# Side-chain changes in a minibinder against ribosomal protein bS18

The target is small ribosomal subunit protein bS18.

Target sequence: MVRKQTKCRFCNDENLEIDYKNVDLLKQFISDTGKILPRRVTKVCLKHQRKLSKEIKRAREMALIPFVVDIYK

Starting binder sequence: SRKEEEKKEREELNFIDEQIEKNKDYLMKNGMKAIEYGKEKGARKLKRSFKKQIKKTKSPVAKEYFKEALKRVEEKLQ

Predicted complex (target, then binder):
């Protein structure tokens, strides 16, 4: 039995593109403070999680998504 | 062509600027939380990051956002 991550939205929908300009999509994968949600919450595969992280960080540089700081340290 | 590439770059910057203005309240509200809740070390890291982005960004709207954020973090640090 293959244990593929069939819950990954991006694996199951090729029309969903991870792009820094698509702020409405990226907001679904960040917290209220703009932190990138971990894979156990996003349920995306490692490949797409890495792309999400890259595009979210790029969006921060373009001021499309807020900066974050570690509030406990 | 060069003219086509410059036009595309300008259109992309205009799109980015429009998105920033559309989400300005969200950006400021969450940016203020990061500044207020961050400890002094975190606020100093944000200050350095804002100064860096002010110099690097090509978007005038993004530059103004980072300048306002810089003003706020400097007020917190006194």
């Amino acid at each position: 039995m293959v244990r593929k991550q069939t819950k990954c939205r991006f694996c199951n929908d090729e029309n969903l593109e991870i792009d820094y300009k698509n702020v409405d999509l990226l907001k679904q994968f960040i917290s209220d403070t703009g932190k990138i949600l971990p894979r156990r919450v996003t349920k995306v595969c490692l490949k797409h999680q890495r792309k999400l992280s890259k595009e979210i960080k790029r969006a921060r540089e373009m001021a499309l998504i807020p900066f974050v700081v570690d509030i406990y340290k | 062509s060069r003219k086509e590439e410059e036009k595309k770059e300008r259109e992309e910057l205009n799109f980015i600027d429009e998105q920033i203005e559309k989400n300005k309240d969200y950006l400021m509200k969450n940016g203020m939380k990061a500044i207020e809740y961050g400890k002094e070390k975190g606020a100093r890291k944000l200050k350095r990051s804002f100064k860096k982005q002010i110099k690097k960004t090509k978007s005038p709207v993004a530059k103004e956002y980072f300048k306002e954020a810089l003003k706020r973090v400097e007020e917190k640090l006194q």

None of these binders has been made or tested, so every structure and binding outcome here is computed rather than measured.

## Design 1: K39T

In a word, the predicted effect of K39T is neutral. Lys39, in a binder loop, has no lasting contact with the target, whereas Thr39 forms a main-chain hydrogen bond with the backbone of target Asp70. That bond brings no evident gain here, and the starting design remains the incumbent, the best so far.

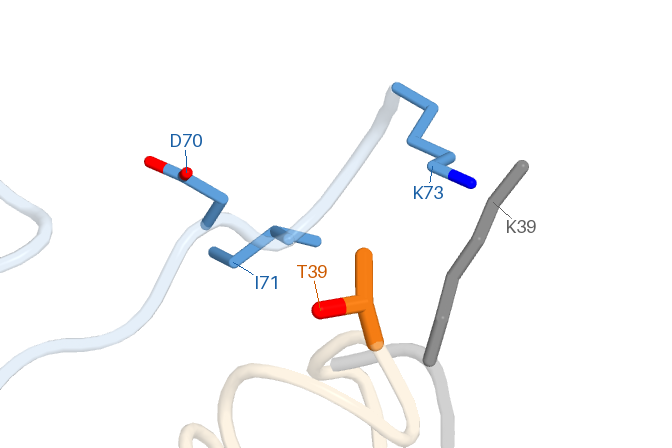
K39T near target Asp70, Ile71 and Lys73, with the old side chain gray, the new one orange and target residues blue. These views use one predicted model apiece and draw its polar contacts as dashes; the description keeps to bonds found in a majority of the models.

## Design 2: E12S and Q53I

The variant carrying E12S and Q53I is expected to bind about as tightly as the incumbent. In binder helix 1, Glu12 hydrogen-bonds to target Tyr20 and rests against Lys21; serine instead hydrogen-bonds to that lysine. In helix 2, Ile53 packs against target Glu61, which glutamine only grazes. The effects may be small or may cancel, and neither change is kept.

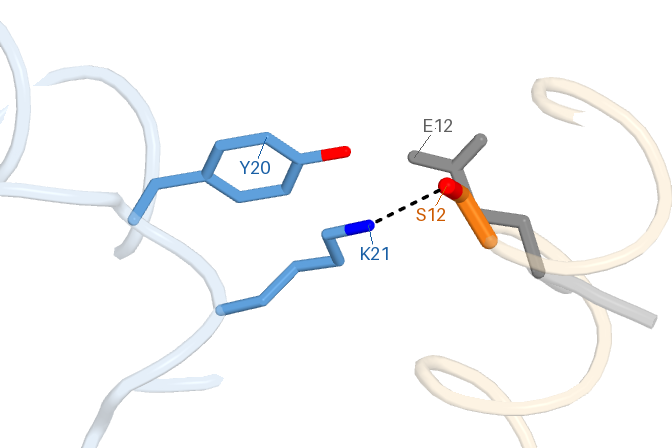
E12S beside target Tyr20 and Lys21.

## Design 3: E12A

For E12A, the computed effect on binding is neutral. Alanine gives up the glutamate's contacts with target Tyr20 and Lys21 and replaces them with nothing, which suggests that they contribute little in this background. The incumbent stands.

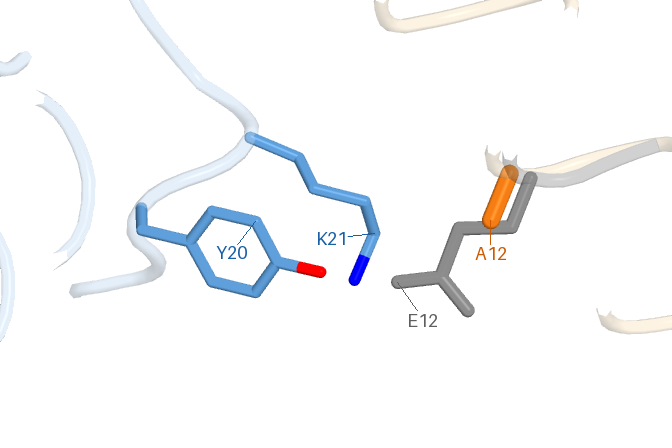
E12A beside target Tyr20 and Lys21.

## Design 4: Y26W and Y37R

The prediction for Y26W with Y37R is, in short, better. Both lie in binder helix 1. Trp26 retains the tyrosine's contacts with target Lys27 and Pro66 and also reaches Ile30 and Ile65. Position 37 trades target Ile71 for Thr33, and binder Ala34 gains contact with target Val68.

The larger indole ring plausibly buries more nonpolar surface, but the credit cannot be divided between the changes. Both pass into the new incumbent.

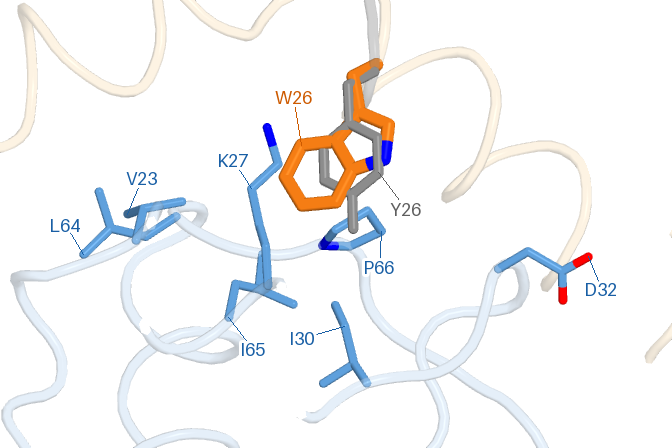
Y26W among target residues including Lys27, Ile30, Ile65 and Pro66.

## Design 5: K22A

On its own, K22A is predicted to leave binding about as tight as the incumbent's. Lys22, in binder helix 1, only brushes target Asp24, and alanine makes no persistent contact. Despite the opposite charges, there seems to be little interaction to lose. Lysine stays.

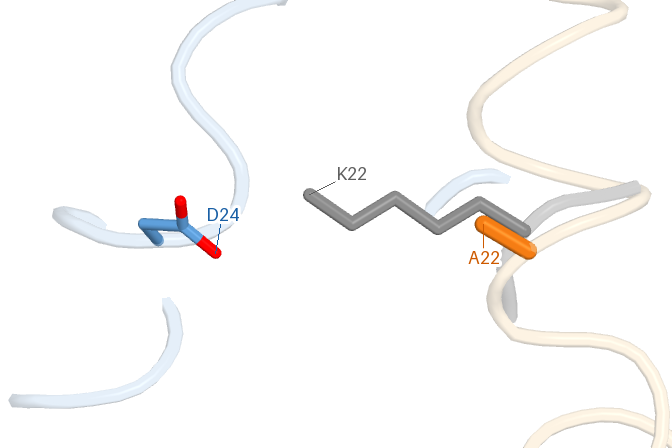
K22A near target Asp24.

## Design 6: N30Y

N30Y registers as neutral for predicted binding. In binder helix 1, Asn30 lies against target Pro66. Tyrosine keeps that contact, adds packing with target Asp32 and Thr33, and hydrogen-bonds to the Asp32 backbone. These richer contacts do not explain the unchanged result, and the change is set aside.

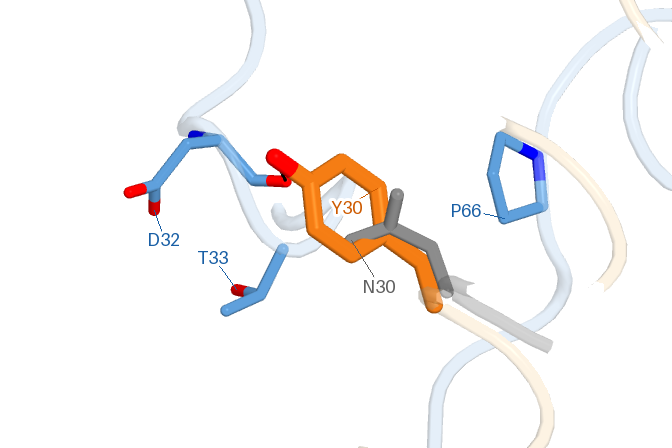
N30Y beside target Asp32, Thr33 and Pro66.

## Design 7: Q19N and K39E

One word covers the prediction for Q19N with K39E: worse. In binder helix 1, Asn19 preserves the packing against target Leu64 and adds a hydrogen bond to its backbone, while binder Ile16 picks up target Met62. In the loop, Glu39 loses the lysine's contact with target Lys73.

A negative charge near target Asp70 may be unwelcome, although the pairing leaves the cause open. Neither change is retained.

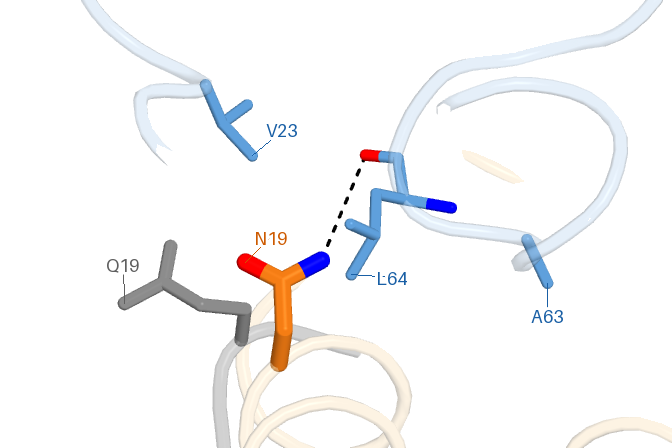
Q19N near target Val23, Ala63 and Leu64.

## Design 8: G31Q

Taken alone, G31Q is expected to give tighter binding than the incumbent. Gly31, in binder helix 1, scarcely reaches target Pro66 and Phe67. Glutamine packs against both and hydrogen-bonds to the Phe67 backbone, so it probably fills unused space; it also suits a helix better than glycine does.

Elsewhere, binder Glu12 gains a salt bridge to target Lys21, and binder Ile16 and Ser49 meet target Tyr20 and Phe67, respectively. Binder Gln19, Trp26 and Ala34 lose their respective packing with target Leu64, Ile65 and Val68. G31Q is carried forward.

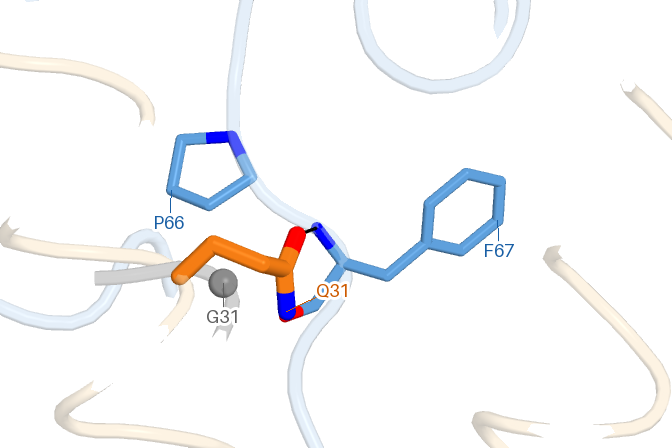
G31Q beside target Pro66 and Phe67.

## Design 9: F66D

For F66D, the modelled effect on binding is strongly unfavorable. Phe66, in binder helix 3, sits against target Glu61, Ala63 and Phe67, whereas aspartate merely skims Ala63. Binder Lys56 also loses its salt bridge to target Glu61, and binder Ile16 leaves target Tyr20. The likely cost is the exchange of a large hydrophobic ring for a charge beside nonpolar and acidic groups. Phenylalanine stays.

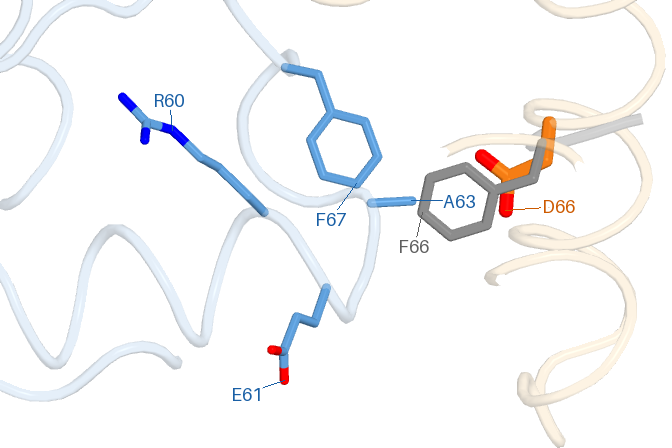
F66D near target Arg60, Glu61, Ala63 and Phe67.

## Design 10: G38I and S49Y

Put briefly, G38I with S49Y is predicted to be worse. In the binder loop, Ile38 packs against target Val69 and Ile71, where glycine hardly touches Val69. In helix 2, Tyr49 contacts target Phe67, as serine does.

Binder Asn30 and Ala34 gain target Asp32 and Thr33, but binder Gln53 loses target Phe67, and binder Lys56 and Phe66 both lose target Glu61. Added bulk may displace these neighbors, though neither change can be singled out. Both are dropped.

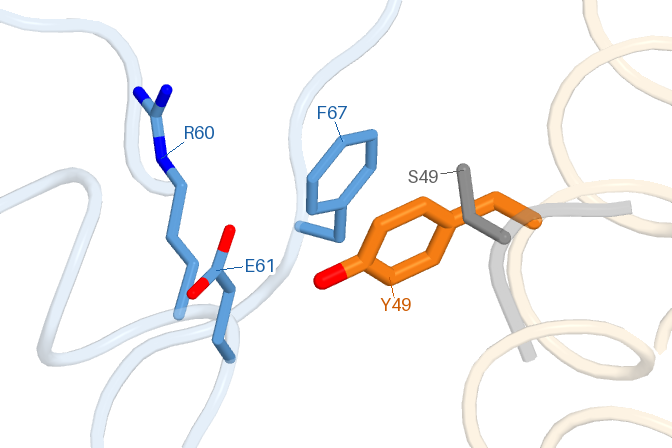
S49Y near target Arg60, Glu61 and Phe67.

## Design 11: Q53Y

By prediction, the Q53Y variant may well bind as tightly as the incumbent. In binder helix 2, tyrosine keeps the glutamine's packing with target Glu61 and Phe67 and adds a hydrogen bond to Glu61. Binder Lys33 gains target Thr33, but the salt bridge from binder Lys56 to target Glu61 disappears, perhaps offsetting the gains. The incumbent is unchanged.

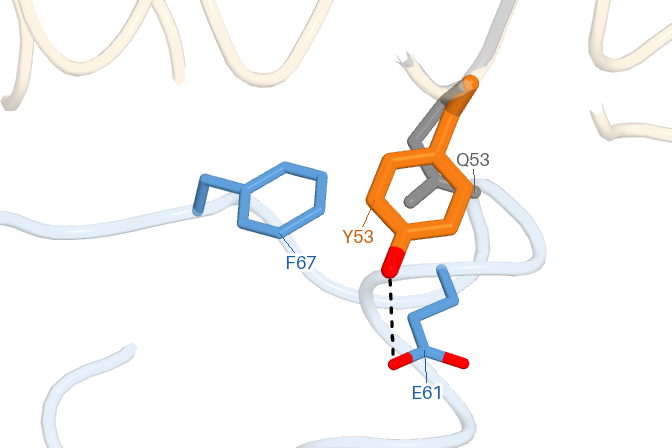
Q53Y beside target Glu61 and Phe67.

## Design 12: K39T

K39T, now made in the current incumbent, is computed to be favorable for binding. Binder Lys39 touches target Lys73. Thr39 instead hydrogen-bonds to the backbone of target Asp70 through both its main chain and its side chain, and packs against Ile71 and Tyr72. Binder Trp26, Asn30 and Lys33 gain target Ile65, Asp32 and Thr33, respectively, while binder Leu46 and Ser49 lose target Val69 and Phe67.

In design 1, the same change makes only the main-chain bond. The changes adopted since may position the loop so that threonine can use its hydroxyl and methyl groups. Thr39 joins the incumbent.

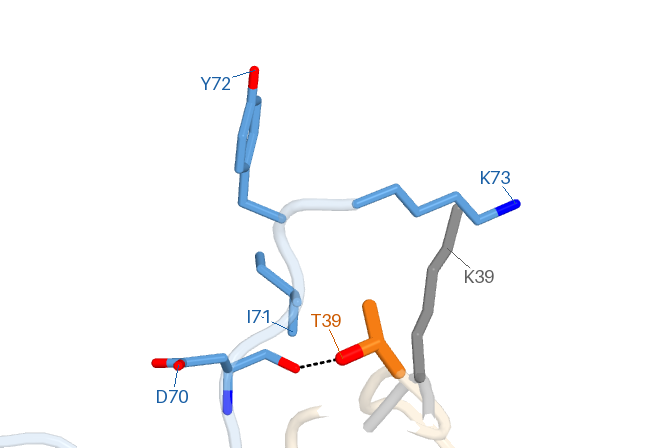
K39T beside target Asp70, Ile71, Tyr72 and Lys73.

## Design 13: T39E

Summed up in a word, the prediction for T39E is worse. Glutamate in the binder loop forfeits the threonine's contacts with target Asp70, Ile71 and Tyr72. Among other shifts, binder Arg37 loses a salt bridge to target Asp32, while binder Leu46 and Ser49 recover their packing. A long acidic side chain appears ill-suited to this spot, in keeping with design 7. Threonine is retained.

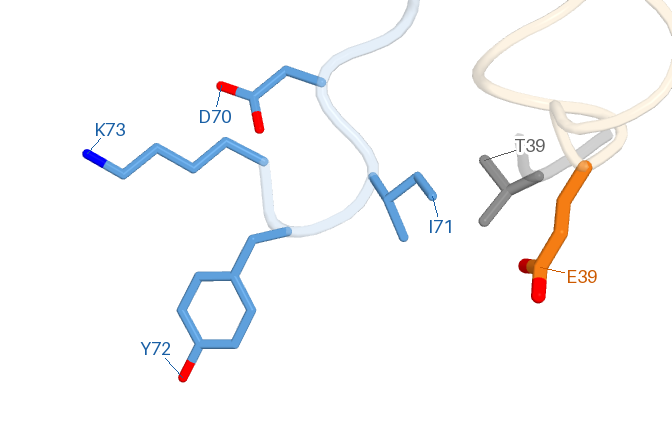
T39E near target Asp70, Ile71, Tyr72 and Lys73.

## Design 14: A34S

By itself, A34S is expected to weaken binding relative to the incumbent. Ala34, in binder helix 1, rests on target Thr33; serine exchanges this for a hydrogen bond to the backbone of target Phe67. Binder Arg37, Leu46 and Ser49 gain packing, while Ile16 loses target Lys21. The new bond may not repay the cost of stripping water from a hydroxyl, and serine favors helices less. Alanine stays.

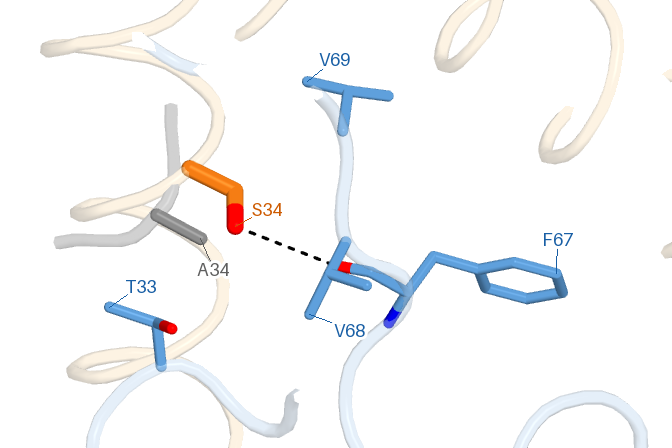
A34S near target Thr33, Phe67, Val68 and Val69.

## Design 15: N23R

N23R counts as unfavorable for predicted binding. Asn23, in binder helix 1, hydrogen-bonds to target Lys27. Arginine packs against target Val23 and forms a salt bridge with Asp24, but brings its positive charge close to Lys27. Binder Ile16 and Ala34 also lose packing as Arg37 and Ser49 gain some. Repulsion and the lost hydrogen bond plausibly outweigh the salt bridge, and the change is not kept.

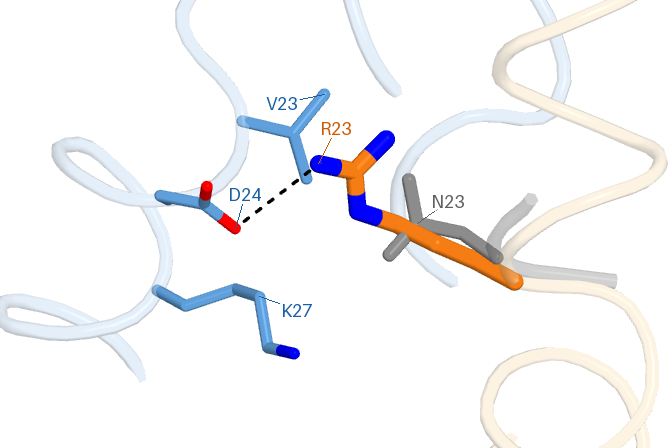
N23R beside target Val23, Asp24 and Lys27.

## Design 16: Q19E

In brief, Q19E is predicted to be far worse. Gln19, in binder helix 1, only lightly touches target Lys21, Val23 and Leu64. Glutamate hydrogen-bonds to target Tyr20 and packs against it and Met62, but with the whole binder docked differently. These contacts therefore describe another arrangement and do not explain the size of the loss. The incumbent stands.

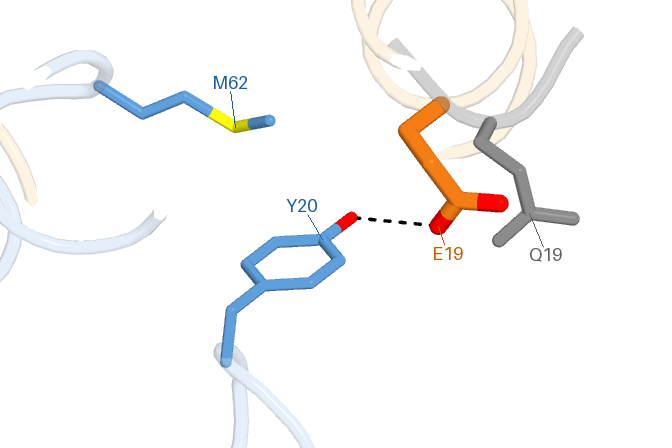
Q19E near target Tyr20 and Met62, with the old binder superimposed on the new pose.

## The resulting binder

The best overall is design 12, which carries Y26W, G31Q, Y37R and K39T. It is predicted to bind far better than the starting design, and its interface is modelled with confidence.

Final binder sequence: SRKEEEKKEREELNFIDEQIEKNKDWLMKNQMKAIERGTEKGARKLKRSFKKQIKKTKSPVAKEYFKEALKRVEEKLQ

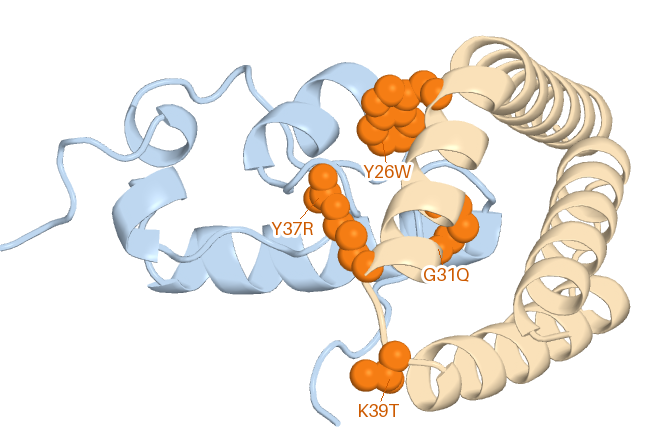
The final complex, with the target pale blue, the binder pale orange and side chains that differ from the start as orange spheres.

## What bS18 wants from a binder

The predictions favor hydrophobic cover for the target stretch from Ala63 to Phe67, supplied by binder Ile20, Trp26, Leu27, Leu46, Phe50, Tyr65 and Phe66. The aromatic ring at 66 is strongly preferred to aspartate, and tryptophan at 26 is supported jointly with arginine at 37.

They also favor side chains that combine packing with hydrogen bonds to the target backbone at particular binder positions: glutamine at 31 and, in the improved background, threonine at 39. Alanine suits position 34, and neutral amides suit 19 and 23. Positions 12, 22, 30 and 53 tolerate the replacements tried, without benefit.

On the binder, the predictions argue against acidic residues at 19, 39 and 66, arginine at 23, serine at 34, and added bulk at 38 and 49 together. An extra hydrogen bond or salt bridge does not ensure tighter predicted binding, and should be weighed against the contacts it displaces and the charges around it.